Interviewer: An aspartate sits on a loop beside a patch of helical surface. That is the site on our target, the insertion element IS150 protein InsJ-like helix-turn-helix domain-containing protein from Eubacteriales, and the binder is a nanobody.

The target sequence is: MPKGKPNKKYTGEFKQKVVETIQANKLSYSEATRIYDIRDIGIIHRWERIYLEEGPEGLYVERRGRACSVNGVIDL

The starting nanobody is: QVQLVESGGGSVQAGGSLRLSCVASGDISNIFMMGWFRQAPGKEREGVAALKVWTGRTYYADSVKGRFTVSLDNAKNTVYLQMNSLKPEDTALYYCAARFFSRNLGFRPENMNYWGQGTQVTVSA

How do they meet?

Designer: Every structure and every change in binding here is computed, not measured. Numbering runs sequentially along each chain, without an antibody scheme.

That aspartate is the target's D37. From the binder's CDR2 loop, K52 and R57 form salt bridges with it, and T55 adds a hydrogen bond. Binder W54 lies against target E13, F14, K17 and Y36. In CDR1, N30 hydrogen-bonds to target K17, while F32 rests on target I35 and Y36. In CDR3, F101 covers a patch around target L27, and R103 pairs with target E31.

Interviewer: What happens with K52H, W54Q, T55F and R57K, all in the binder's CDR2?

Designer: Predicted affinity decreases sharply. The nanobody cannot be placed reliably, so its new contacts are unknown. The swaps alter all of target D37's partners and remove the tryptophan's broad ring, which plausibly costs both charge pairing and packing, though no single swap can be blamed. The starting sequence remains the working design.

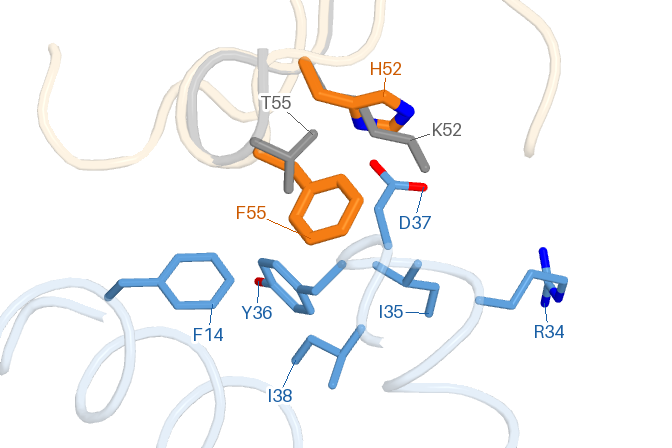
T55F and K52H laid onto the earlier pose near target F14, Y36 and D37, with old side chains gray, new ones orange and target residues blue. Only one of the repeated predictions is pictured each time, with dashes for its possible hydrogen bonds; the discussion ignores those that don't recur across predictions.

Interviewer: And S29Y, N30D, T55S and N104H?

Designer: Predicted binding is stronger, and this becomes the working design. Binder S29 only grazes target K17, whereas Y29 lies against it, makes a backbone hydrogen bond to it and also hydrogen-bonds to target E20. Binder D30 turns the hydrogen bond with K17 into a salt bridge. S55 keeps the bond to target D37 but loses touch with target F14. Binder position 104 has no lasting contact either way, and R103 loses its bond to the backbone of target K26. The new CDR1 contacts may explain the gain, but no swap is isolated.

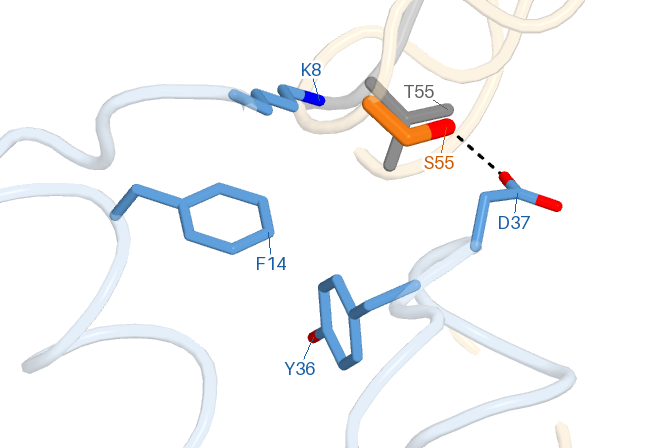
T55S beside target F14, Y36 and D37.

Interviewer: What about Y29R with S55D?

Designer: The pair is expected to reduce affinity greatly, and it yields no dependable structure. Charge repulsion is a reasonable guess: arginine replaces a tyrosine lying against the target's positive K17, and aspartate replaces a serine bonded to its negative D37.

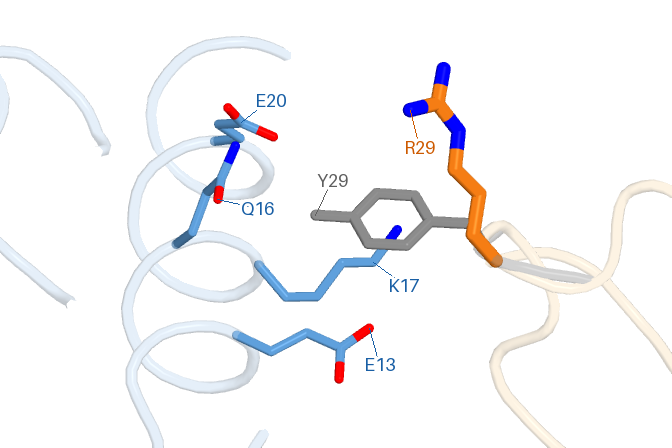
Y29R laid onto the earlier pose near target K17 and E20.

Interviewer: How does W54F fare alone?

Designer: Predicted binding is far weaker, with no trustworthy placement of the binder. Phenylalanine is still aromatic, but it is smaller and lacks the ring NH. It probably cannot span target E13, F14, K17 and Y36 as tryptophan does.

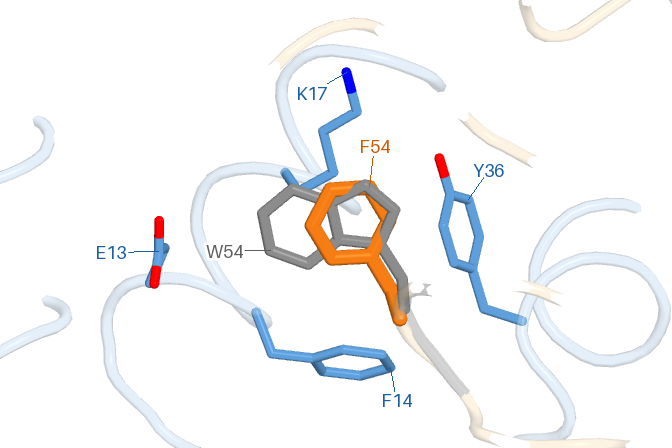
W54F laid onto the earlier pose among target E13, F14, K17 and Y36.

Interviewer: Suppose W54F comes with Y29S, F32L and S55T?

Designer: Predicted affinity again falls steeply, and the complex is uncertain. Two swaps restore starting residues, while F32L removes the ring resting on target I35 and Y36. W54F alone already produces a large loss, so this says little about its companions, except that they don't rescue it.

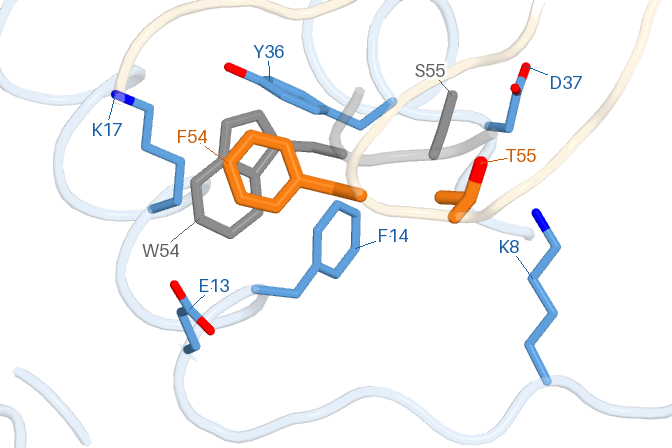
W54F and S55T near target F14, K17, Y36 and D37.

Interviewer: In CDR3, what does F101Y do?

Designer: It is expected to reduce affinity severely. Binder F101 nestles against target T21, N25, L27 and I35. Tyrosine adds only a hydroxyl, which may be hard to accommodate on this partly hydrophobic patch, though there is no reliable structure to show it.

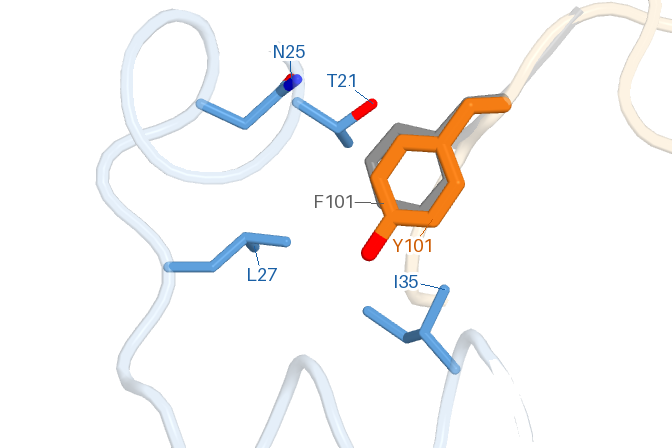
F101Y laid onto the earlier pose by target T21, N25, L27 and I35.

Interviewer: And F32E, in CDR1?

Designer: Predicted affinity increases, so E32 joins the working design. The phenylalanine lies on target I35 and Y36. Glutamate gives up I35, stays against Y36, hydrogen-bonds to it and forms a salt bridge with target K17. Elsewhere, binder D30 loses its own bridge to K17 and Y29 loses its hydrogen bonds, while R103 gains a backbone hydrogen bond to target R34. My inference is that one carboxylate reaching both the lysine and the tyrosine is worth more than the contacts it displaces.

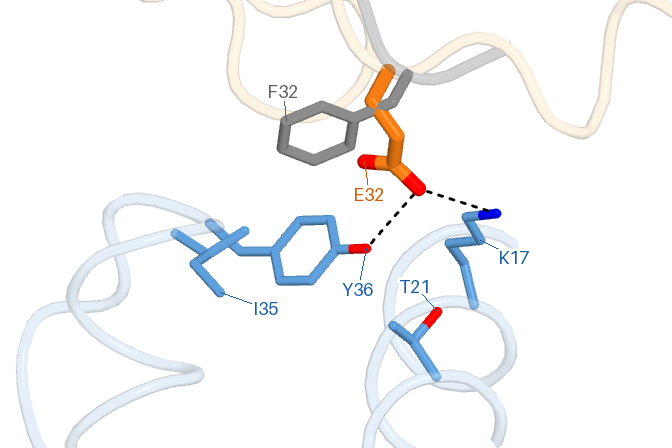
F32E among target K17, T21, I35 and Y36.

Interviewer: What comes of K52F, S55N, F101W and L105F?

Designer: Much weaker predicted binding, with no credible arrangement of the two proteins. Binder K52 bridges to target D37 and hydrogen-bonds to the backbone of target R34 and I35, and phenylalanine can do neither. Larger residues at binder positions 55 and 101 may also crowd their sites, while L105 has no steady contact to lose. These effects can't be separated.

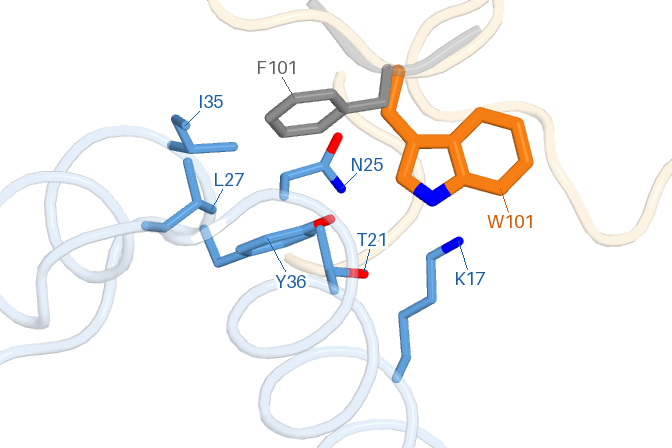
F101W laid onto the earlier pose near target T21, N25, L27 and I35.

Interviewer: How about E32D and S55L?

Designer: Predicted affinity drops a long way. Binder D32, a carbon shorter than glutamate, loses the bridge to target K17 and only brushes Y36. L55 touches target D37 but cannot keep the serine's hydrogen bond. The binder shifts, and its K52 loses the bonds to the target backbone. Binder Y29 and D30 regain their earlier bonds, evidently without making up the difference. Both reach and hydrogen bonding may matter here.

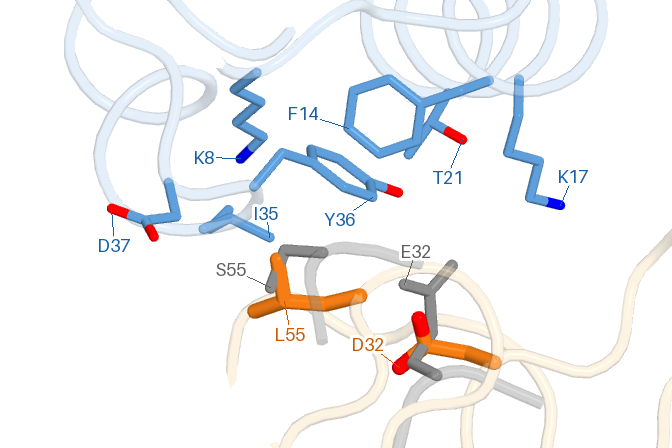
S55L and E32D near target K17, Y36 and D37.

Interviewer: Take Y29W, K52R, F101I and R103A together.

Designer: Predicted binding weakens greatly, and the new contacts can't be read. Alanine cannot supply binder R103's salt bridge to target E31 or its reach across L27. The other swaps reshape side chains facing target K17, D37 and I35, so several causes are possible.

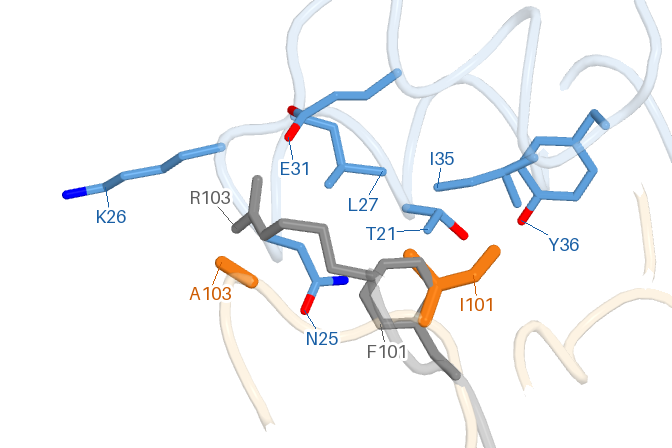
F101I and R103A by target N25, L27, E31 and I35.

Interviewer: What about W54L with F101Q?

Designer: This design is expected to lose a great deal of affinity, and its placement is unresolved. Leucine offers less surface to target F14 and Y36, and glutamine brings a polar amide to target L27 and I35. Losing either aromatic ring could be responsible.

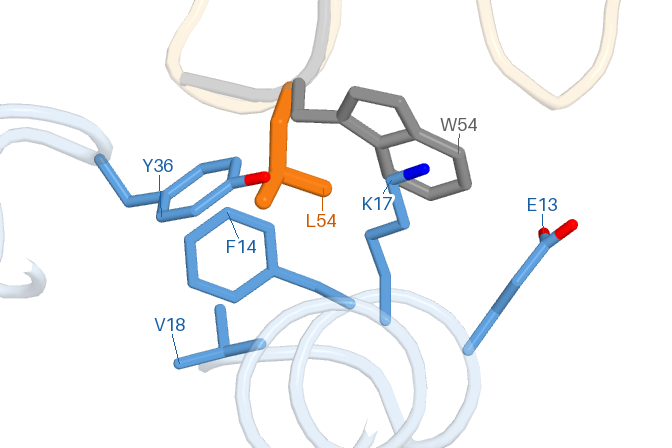
W54L laid onto the earlier pose beside target F14, K17 and Y36.

Interviewer: And I28T in CDR1 with G106D in CDR3?

Designer: They are expected to enhance affinity, and both enter the working design. Neither position touches the target steadily before or after. Binder K52 stops resting against target D37 but keeps the salt bridge. The contacts don't explain this gain.

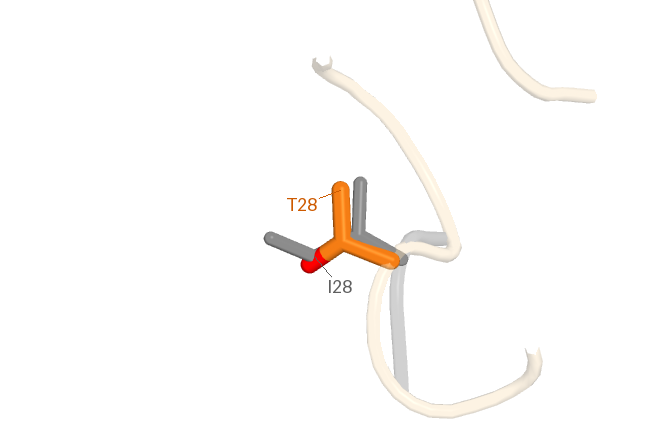
I28T, with no target residue close enough to be drawn.

Interviewer: What do Y29R and S102K do?

Designer: Predicted affinity decreases heavily, leaving no dependable complex. Binder Y29 leans on target K17, and S102 just skims target I35. Both designs containing Y29R fare badly, which fits repulsion from K17, but each carries another swap that could contribute.

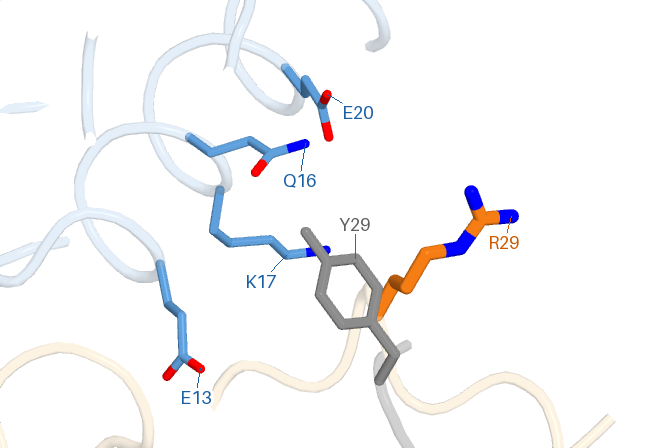
Y29R near target E13, Q16, K17 and E20.

Interviewer: How does K52R fare by itself?

Designer: Predicted binding is much weaker. Arginine keeps the hydrogen bond to the backbone of target I35 but loses the one to R34 and the salt bridge with D37. Binder S55 also lets go of D37, and R57 no longer lies against it, although Y29 regains its bond to target E20. The charge is unchanged, so the bulkier arginine probably fits poorly where lysine's compact tip serves several partners.

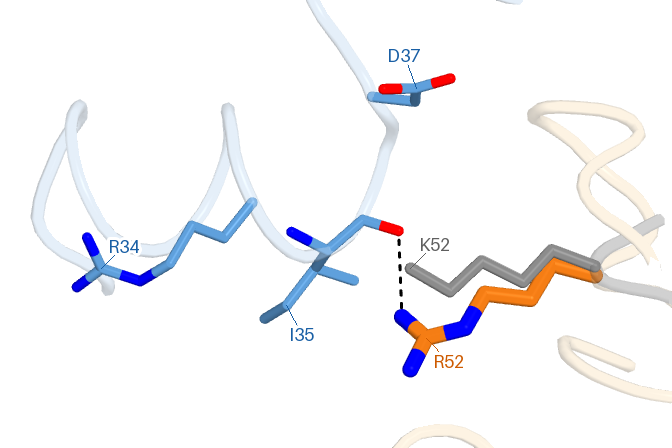
K52R beside target R34, I35 and D37.

Interviewer: What about Y29G, E32G, S102T and R103K?

Designer: There is a large fall in predicted affinity, and no clear binding geometry. The glycines strip away side chains that engage target K17 and Y36, and may loosen CDR1. Lysine may not reproduce arginine's spread across target N25, L27 and E31. The part played by S102T, at the edge of the interface, is unknown.

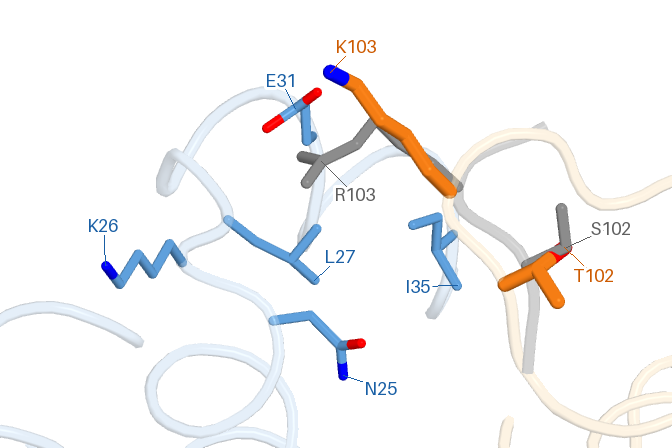
R103K and S102T laid onto the earlier pose near target N25, L27, E31 and I35.

Interviewer: And F101Y on the current working design?

Designer: Predicted binding is weaker, though the loss is less drastic than before. Here the tyrosine touches the same target residues as phenylalanine: T21, N25, L27 and I35. Those contacts don't account for the loss, but the hydroxyl gains no hydrogen bond to the target, so it may shed water without compensation.

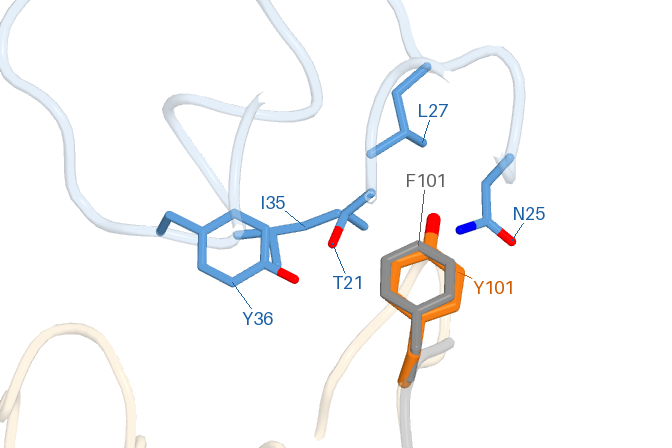
F101Y among target T21, N25, L27 and I35.

Interviewer: What happens with W54Y and F101W?

Designer: They are expected to reduce affinity sharply, with no reliable model of the complex. Both positions stay aromatic, but the ring facing target F14 shrinks and the one facing target L27 grows. Alongside the single swaps, this suggests each patch prefers a particular ring shape.

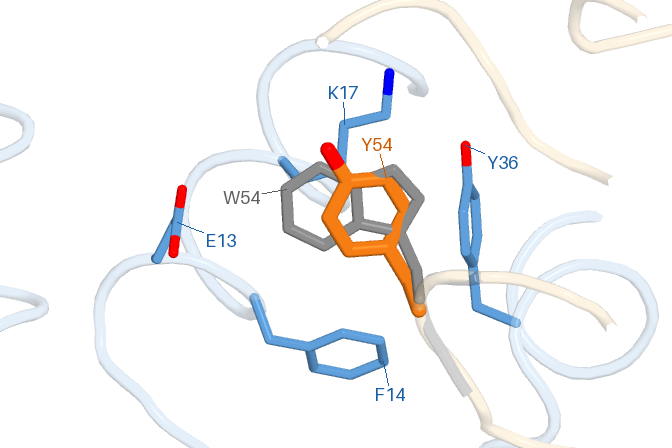
W54Y laid onto the earlier pose by target E13, F14, K17 and Y36.

Interviewer: How about R57K?

Designer: Predicted affinity is essentially unchanged, and the working design keeps arginine. Lysine still rests against target D37 but doesn't form the salt bridge. That bridge therefore seems to contribute little, at least with binder K52 and S55 present.

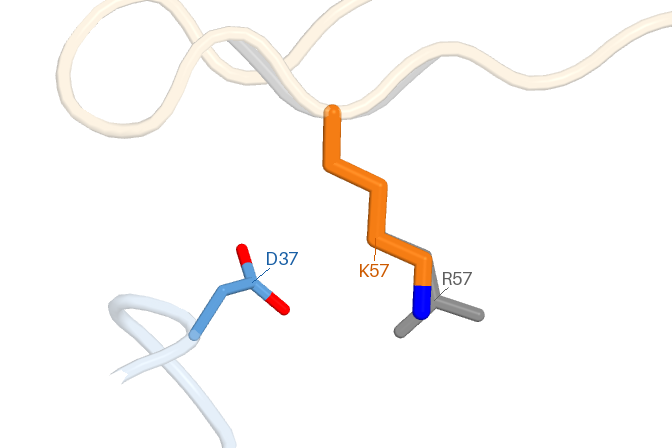
R57K beside target D37.

Interviewer: And W54L, S55N, F101I and R103K?

Designer: Predicted binding is far weaker, and the binder's position is uncertain. Smaller aliphatic side chains replace the rings facing target F14 and L27, while partners of target D37 and E31 change too. Lost packing is a likely cause, but the swaps can't be judged individually.

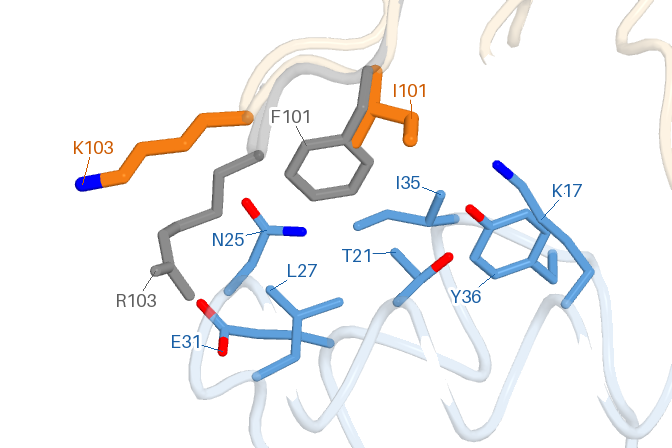
F101I and R103K laid onto the earlier pose near target T21, L27, E31 and I35.

Interviewer: Which design comes out best overall?

Designer: The one carrying I28T, S29Y, N30D, F32E, T55S, N104H and G106D. Its predicted binding is far stronger than the starting nanobody's, and its interface is modelled with confidence.

Its sequence is: QVQLVESGGGSVQAGGSLRLSCVASGDTYDIEMMGWFRQAPGKEREGVAALKVWSGRTYYADSVKGRFTVSLDNAKNTVYLQMNSLKPEDTALYYCAARFFSRHLDFRPENMNYWGQGTQVTVSA

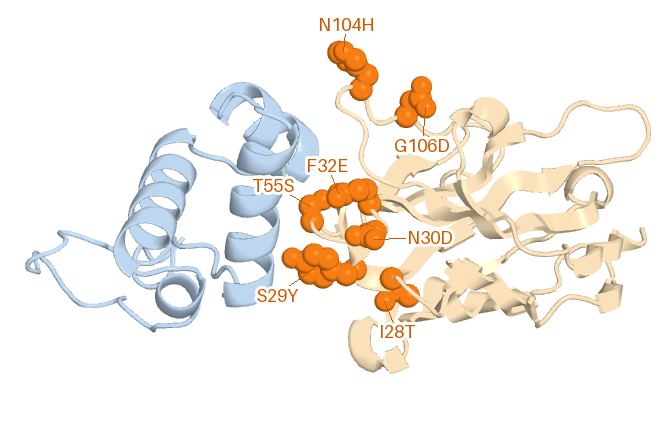
The whole final complex, with the target pale blue, the binder pale orange and side chains that differ from the start as orange spheres.

Interviewer: So what does this target want from a binder?

Designer: The predictions favor two well-fitted aromatic rings among precisely placed polar groups. Tryptophan at binder position 54 covers target E13, F14, K17 and Y36, and phenylalanine at 101 covers target T21, N25, L27 and I35. Around target D37, they favor lysine at 52, which also holds the neighboring target backbone, and a small hydroxyl side chain at 55, with either arginine or lysine at 57. Glutamate at 32 links target K17 and Y36. Binder Y29 rests on K17 and binder R103 pairs with target E31, though neither is tested alone.

The swaps most clearly disfavored are W54F, F101Y and K52R, conservative as they look. Evidence from combined swaps also argues against shortening binder E32, putting bulk or negative charge at 55, or placing positive charge beside target K17. At the central positions, the predictions favor matching a side chain's length and shape as well as its chemical class.